The target is arginine decarboxylase from the TACK group of archaea, possibly a single domain of the protein. Its site is a helix lying beside an exposed β-strand, with charged and nonpolar side chains interspersed.

Target sequence: MRLVTVPKRAYIAAVSAEGETELNAFDNCLIKAGLPQVSLIKLTSILPPDIEITETPPEDLPLGANVPAIYDYVVSSESGEVISAAIAIGWTDKGPTLVAEYSGRGLNKRVAEERALLRLREMARARNSTILKYSLYSAEHRVEKCGCVLVIVAEIE

The starting design is a 74-residue minibinder with three helices and a short strand: QDRTLSEELGYQLTPEDQEILNKFWKRMEEKRKKRGNGESSSVVLIDGSELSEEDQELFRKFMKIYDKLLDAQQ

Folding the sequences together gives this model.
Amino acid sequence: MRLVTVPKRAYIAAVSAEGETELNAFDNCLIKAGLPQVSLIKLTSILPPDIEITETPPEDLPLGANVPAIYDYVVSSESGEVISAAIAIGWTDKGPTLVAEYSGRGLNKRVAEERALLRLREMARARNSTILKYSLYSAEHRVEKCGCVLVIVAEIE
Amino acid sequence: QDRTLSEELGYQLTPEDQEILNKFWKRMEEKRKKRGNGESSSVVLIDGSELSEEDQELFRKFMKIYDKLLDAQQ
């Protein structure tokens, strides 16, 4: 049995949602992202060098499937507060594809994007690599009762 | 309060650098609008095979500004 796998495709989404509780708001983000019936395995920040990204939600994942994913989220119950999250992906000239996420309360989408891109650049510098192309996804949400913003890159193949 | 990283770090960009940041984010907003009307607010920057020479130069200039911001965090 082999425990080391190399994914070929990943699904990316940035969503926000409200809920009756912060946990419910997070669950509603998963539902909105098209991942309502899976169990996420949290990954750190690395994808294979030739990973392909799709914005199309996976269909017909088995109930309770374990889905490895790089994700970050923020929740808040402070009515009127803006919450945001961003995730940046950088394909490099050598080594792995790099992923940087950022989320926070009391900040807008642009701030989250800037911080995610800065982290992505920092990762590339640490590896002496050059980002050849990149993708940037983000969402922001003004909390009504309990809100959540989720950014996710889920390995689907 | 919604401060940018340069504002929070107290790093004063040159007028030229500020113009590059503004142009980069304007370009990103244009691409976001072209990708349309989904619930998620997403921006997908075109991979290197789709970048014009002008866009490649803008990206390089933008990344050099990020180098300055990273150095200022020291």

Nothing here has been made or tested in a laboratory, so all structures and binding effects are predictions. Residues numbered above 74 belong to the target, and lower numbers are the binder's unless marked otherwise. Each trial modifies the current lead, the best design up to that point.

Trial 1 makes the swap L45T in the binder's strand, where leucine only grazes Y134 and S135. Predicted binding is unchanged, and the starting design stays. Threonine rests against K133 and hydrogen bonds to S135, but W25 loses contact with E113, which may offset the gain.

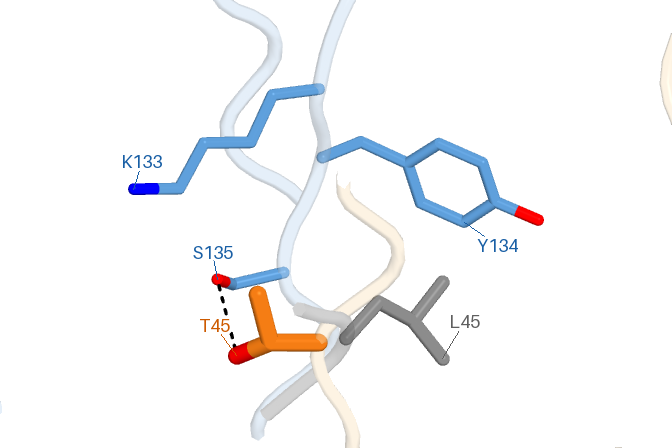
L45T near target K133, Y134 and S135, with the old side chain gray, the new one orange and target residues blue. In every panel, a dashed line is a polar contact in that particular model; the text counts only contacts that most of the models share.

Trial 2 tries I46V at the next strand position, whose isoleucine brushes K133. Computed binding goes up, making this the current lead. Valine sits lightly against S135, L136, Y137 and the target's E55, while D47 loses its packing against K133. The changed neighbors suggest that the strand settles differently, though such faint contacts do not explain the gain.

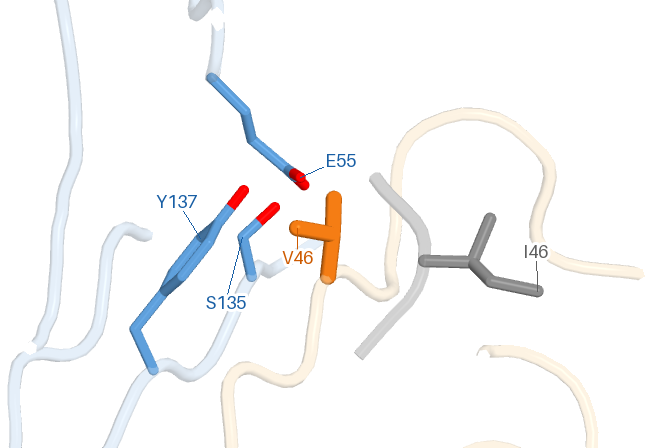
I46V with target E55, S135 and Y137, the old binder overlaid on the new pose.

Trial 3 pairs V43K with L70M. The strand's V43 touches K109, and L70, in the third helix, lies against L118, R121, E122 and R125. Predicted binding is unchanged, so neither is kept. K43 pairs its backbone with S138 and touches A139, but approaches the like charge of the target's K32. M70 only skims R121. New strand pairing may balance lost helix contacts.

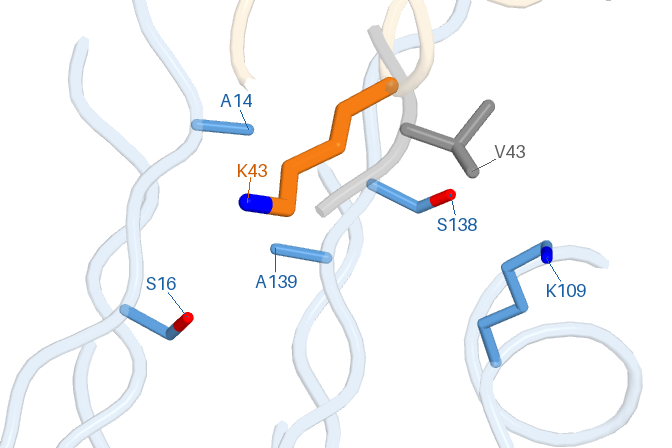
V43K among target A14, S16, K109, S138 and A139.

Trial 4 combines R3Y, R32Q, F59R and M63I. R3 brushes V111, and R32 forms a salt bridge with E113 close to K109. In the third helix, F59 covers I131 and Y134, and M63 meets R121. Predicted binding is sharply reduced, and the binder moves on the target. Y3 contacts V111, Q32 hydrogen bonds to E113, R59 bonds to the L132 backbone, and I63 scarcely reaches R121. Putting a charge on the nonpolar patch under F59 is a plausible cost, though no swap is isolated.

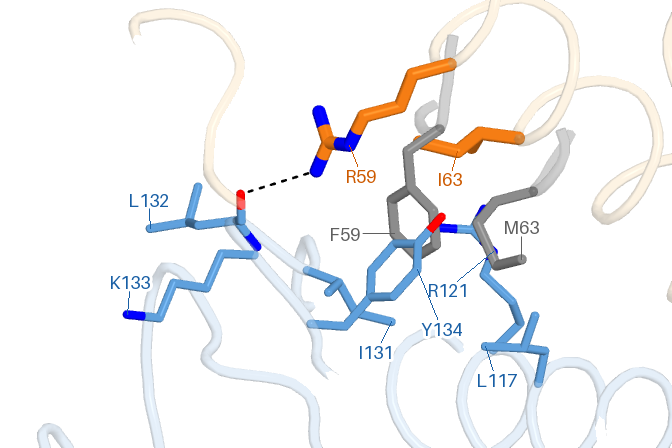
F59R and M63I facing target L117, R121 and I131 through Y134.

Trial 5 tests S41R in the loop before the strand, where serine hydrogen bonds to the E140 backbone. The swap is predicted to diminish binding and is set aside. Arginine only glances off L136 and Y137, and the D67 salt bridge to R125 disappears. Serine's bond may help position this particular lead.

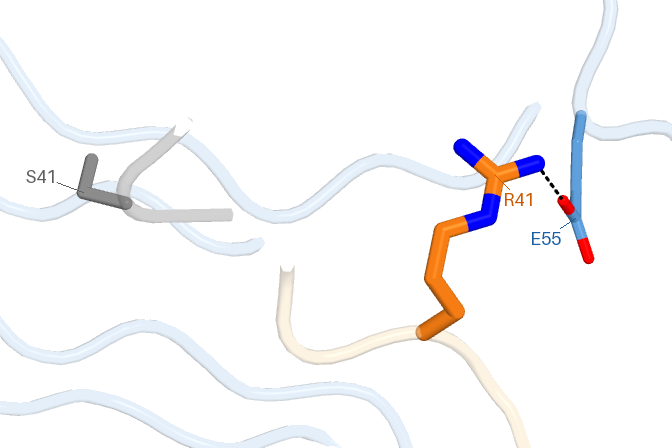
S41R and target E55, with the old binder superimposed on the new pose.

Trial 6 brings together V43I, L45I, F59K and Q74M. In the current lead V43 touches K109, L45 touches L136, F59 covers I131 and Y134, and Q74 has no lasting partner. Computed binding goes down, and the binder again changes position. I43 meets Y137 and the target's E55, I45 and K59 make only faint contacts, and M74 stays free. As in trial 4, a charge at 59 accompanies F24 leaving L117 and Y134, hinting that this patch prefers a nonpolar partner.

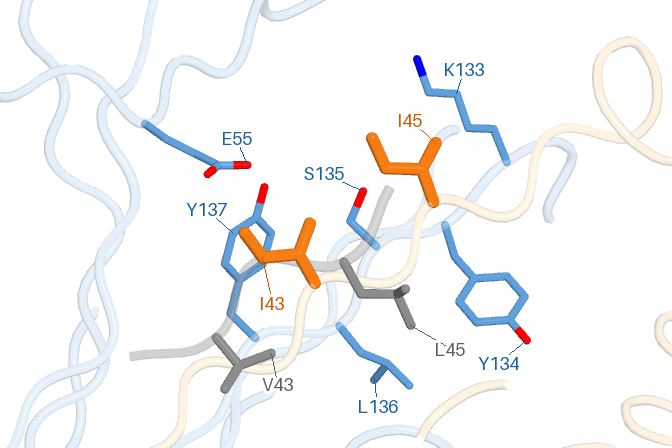
V43I and L45I with target E55 and K133 through Y137, the old binder laid over the new pose.

Trial 7 applies V46F, L51S, L70K and D71A. V46 lightly touches the target strand, L51 leans on Y134, L70 lies along the target helix, and D71 forms a salt bridge with R125. Predicted binding is reduced, and the set is dropped. F46 gains backbone and packing contacts with Y134, but S51 and A71 touch nothing steadily. K70 pairs with E122 while nearing the positive R125. Lost nonpolar contact and a poorer charge match around R125 may outweigh the gains.

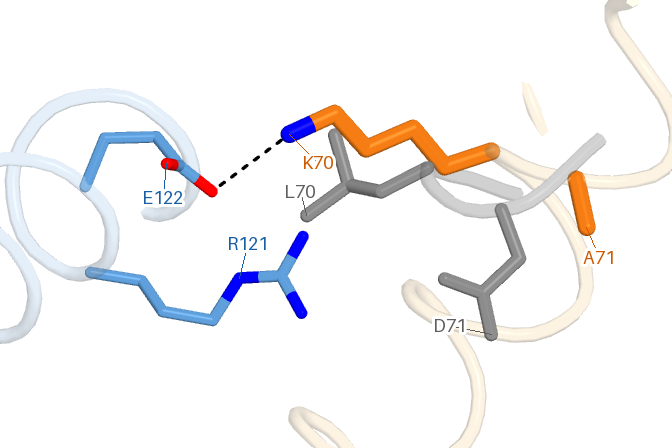
L70K and D71A beside target R121 and E122.

Trial 8 joins V43G to L45T, replacing the strand residues that contact K109 and L136, respectively. Predicted binding is improved, and both enter the current lead. G43 lies lightly by L136 and Y137, while T45 again meets K133 and hydrogen bonds to S135. D47 regains its packing against K133. Glycine may free the strand to settle where threonine's hydroxyl is useful. L45T alone made no predicted difference in an earlier background, so the credit stays with the pair.

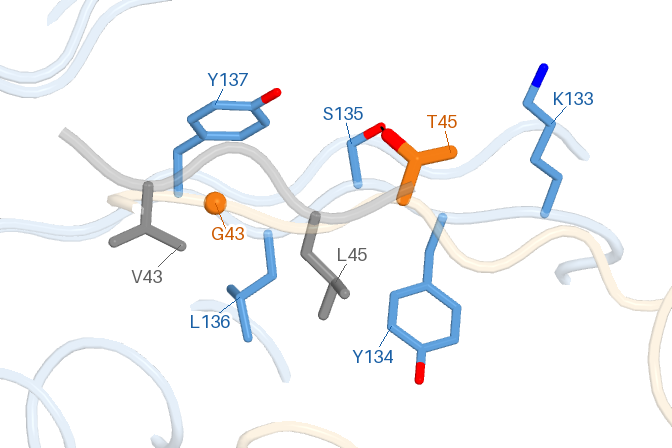
V43G and L45T along target K133 through Y137, with the old binder overlaid on the new pose.

Trial 9 introduces N37Y, S41R, M63F and Y66L. Neither loop residue, N37 or S41, now has a steady partner. M63 touches R121, and Y66 lies over L117, L118 and R121 while hydrogen bonding to the E114 backbone. Together they are predicted to boost binding, and all four carry forward. F63 spans R121 and Y134, L66 keeps the tyrosine's packing partners, and W25 gains a hydrogen bond to E114. Y37 and R41 make no steady contact, so a better nonpolar fit of the third helix is the likeliest explanation. Unlike in trial 5, S41R has no serine bond to break.

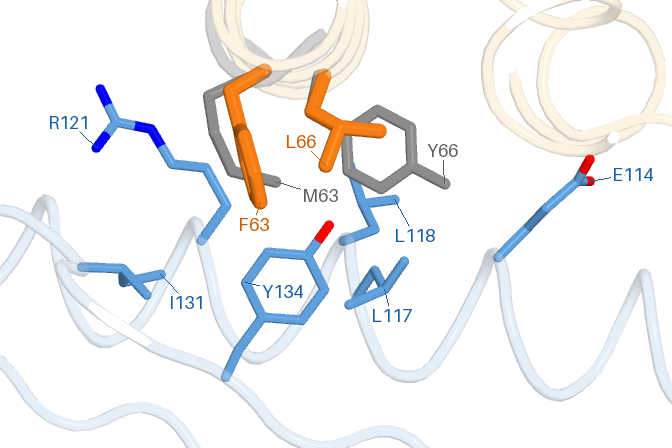
M63F and Y66L against target E114, L117, L118, R121, I131 and Y134.

Trial 10 couples F24N with R35I. F24, in the second helix, rests on L117, and the loop residue R35 forms a salt bridge with the target's E55. Computed binding goes down, so the current lead stands. N24 just reaches Y134, I35 has no partner, and S42 loses its backbone bond to S138. Giving up either the nonpolar contact or the charge pair could be responsible.

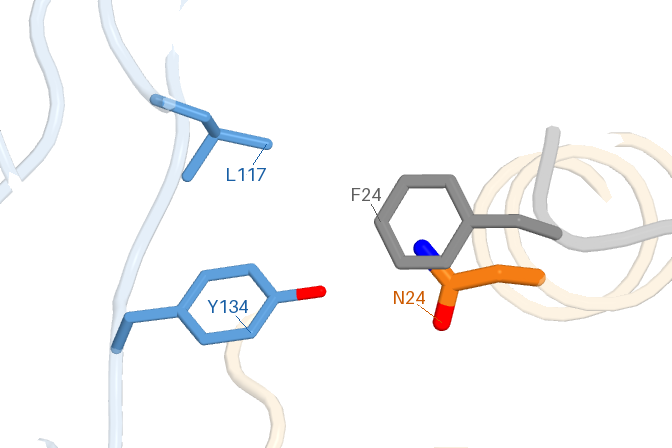
F24N near target L117 and Y134.

Trial 11 makes D2S and G48A. D2 touches and hydrogen bonds to N108, and G48 pairs its backbone with L132. Predicted binding is unchanged, and neither is adopted. S2 forms a backbone bond with G106 instead, and A48 preserves the L132 pairing. Backbone bonds can survive a change of side chain, which probably explains the tolerance.

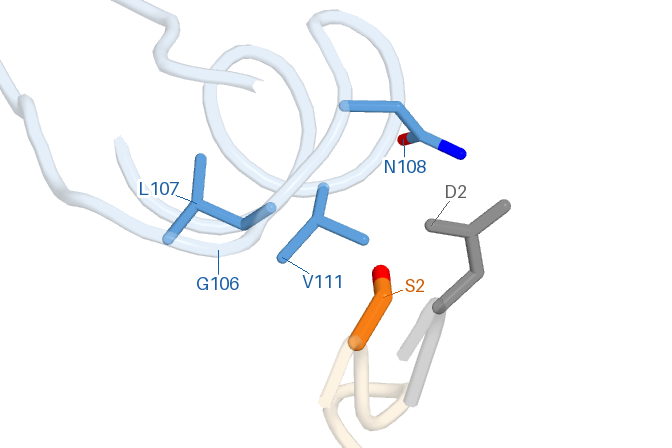
D2S beside target G106, L107, N108 and V111.

Trial 12 groups E8D, V44L, G48M and L70K. E8, in the first helix, lies against R115 and forms a salt bridge with it. V44 and G48 pair with the backbones of L136 and L132, and L70 lies along the target helix. The combination is predicted to diminish binding and is discarded. D8 keeps the salt bridge, both backbone pairings survive, and M48 adds contact with L132 and Y134. However, M28 and V46 lose Y134, and K70 no longer lies against R121 or R125. Crowding by methionine, or a lysine near two arginines, could explain the drop.

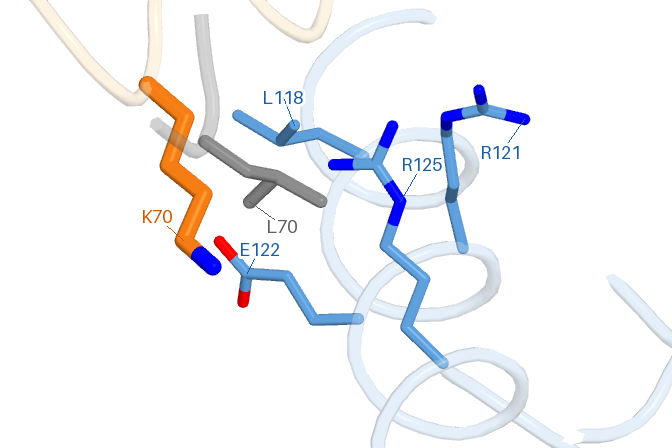
L70K with target L118, R121, E122 and R125.

Trial 13 tests S40E, at a loop serine that touches the target's E55 and bonds to it through its backbone. Computed binding holds level, and serine stays. Glutamate gives up those contacts and merely brushes the target's K32, suggesting that they contribute little.

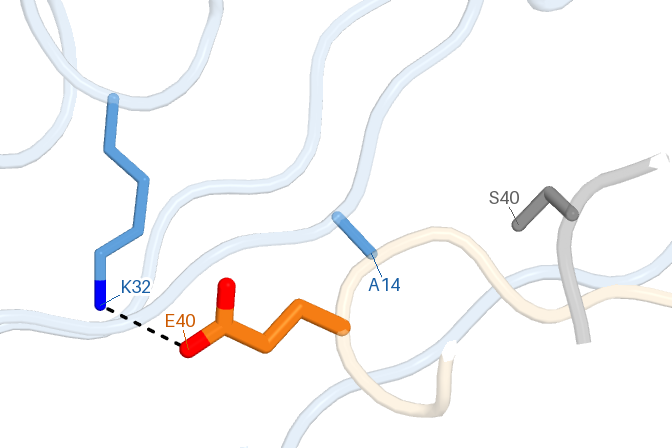
S40E near target A14 and K32, the old binder superimposed on the new pose.

Trial 14 combines F24M with S40E, replacing the residues that touch L117 and the target's E55. Predicted binding is again unchanged, leaving the current lead in place. M24 settles on Y134, and E40 has no steady partner. Position 24 apparently accepts a nonpolar side chain without a ring.

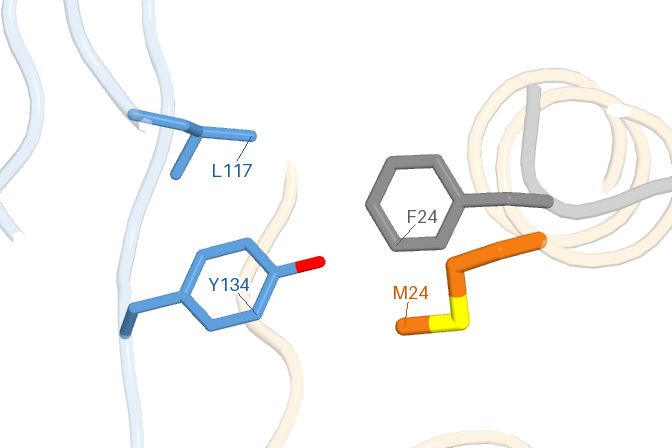
F24M alongside target L117 and Y134.

Trial 15 changes charges through R35E, E39L, D47E and D71R. R35 forms a salt bridge with the target's E55, which E39 grazes. D47 rests against K133, and D71 pairs with R125. Computed binding goes down steeply, and none is kept. E47 still meets K133, but the other three new residues have no lasting contact. The two charge reversals are the likely cause, since each turns an attraction into a potential repulsion.

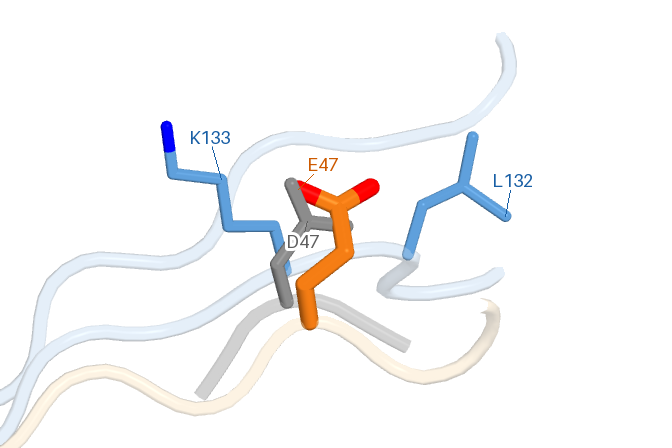
D47E next to target L132 and K133.

Trial 16 pairs D2S with F62M. D2 bonds to N108, and F62, in the third helix, touches L117. Predicted binding is unchanged, so both are left out. S2 bonds to the backbones of G106 and N108, M62 loses steady target contact, and F63 picks up I131. The F62 contact seems dispensable, perhaps because other residues also cover L117.

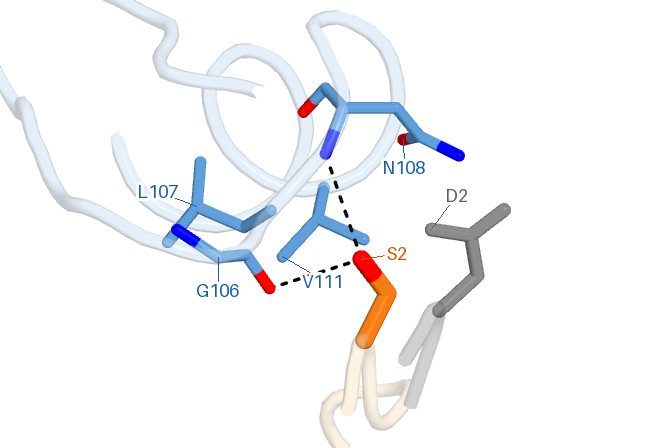
D2S with target G106, L107, N108 and V111.

Trial 17 makes D2T, F62I, L69V and L70W. D2 bonds to N108, F62 touches L117, L69 skims L118, and L70 spans L118, R121, E122 and R125. Predicted binding is reduced, and the current lead remains. T2 touches N108 without a hydrogen bond, I62 loses contact, and V69 closes on L118. W70 keeps L118 and bonds to E122 but leaves both arginines, and D67 loses its backbone bond to R125. Positions 2 and 62 have tolerated change, so tryptophan's bulk is a reasonable, unproven suspect.

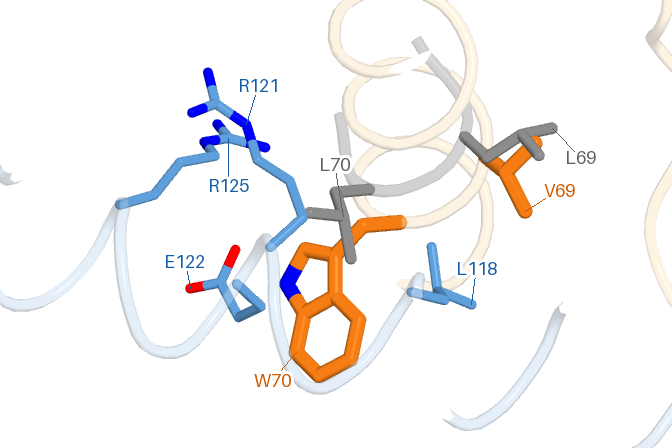
L69V and L70W against target L118, R121, E122 and R125.

Trial 18 combines S40E with L66Y. S40 contacts the target's E55, and L66 sits on L117, L118 and R121. Computed binding goes down, and the pair is dropped. E40 has no steady partner. Y66 restores the bond to the E114 backbone but loses R121, while W25 loses its hydrogen bond to E114. Because S40E alone was neutral on this lead, tyrosine is the probable cause, with leucine's compact fit apparently worth more than the extra bond.

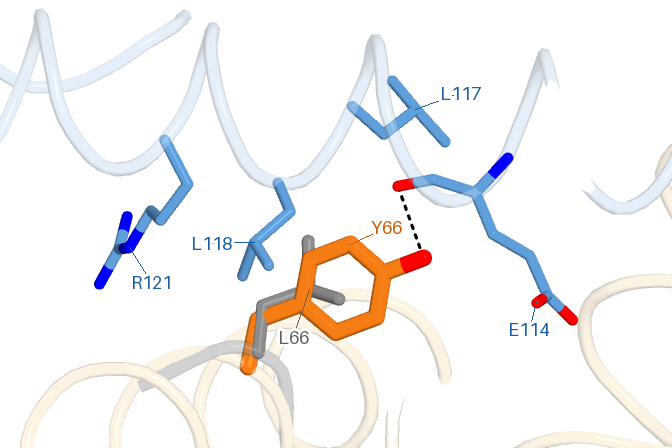
L66Y facing target E114, L117, L118 and R121.

The best design overall comes from trial 9 and carries N37Y, S41R, V43G, L45T, I46V, M63F and Y66L. Its interface is modelled with confidence, and its predicted binding is greatly improved over the start.

Final sequence: QDRTLSEELGYQLTPEDQEILNKFWKRMEEKRKKRGYGESRSGVTVDGSELSEEDQELFRKFFKILDKLLDAQQ

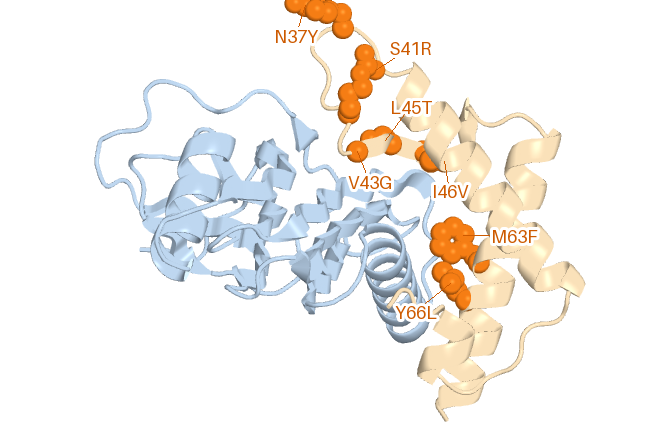
The whole final complex, with the target pale blue, the binder pale orange and side chains that differ from the start as orange spheres.

The predictions favor a binder that pairs with the target's exposed strand and covers the neighboring nonpolar surface. Binder positions 42, 44, 46 and 48 bond backbone to backbone with S138, L136, Y134 and L132. Small residues suit this stretch, with glycine at 43, valine at 46 and threonine at 45 reaching S135.

Across L117, L118, Y134, L136 and the stem of R121, the models favor nonpolar side chains: phenylalanine or methionine at 24, phenylalanine at 59 and 63, and leucine at 66 and 70. W25 and M28 also contribute contacts, but were never varied. Around them, the favored design matches charges, with E8 opposite R115, R32 opposite E113, R35 opposite the target's E55, and D67 and D71 by R121 and R125. Positions 2, 40 and 62 appear more forgiving.

The predictions argue against reversing the charges at 35 and 71, a positive residue at 59, asparagine at 24, tyrosine at 66 in the final setting, and lysine or tryptophan at 70. These warnings come from combined swaps, and the one about tyrosine is the closest to being isolated.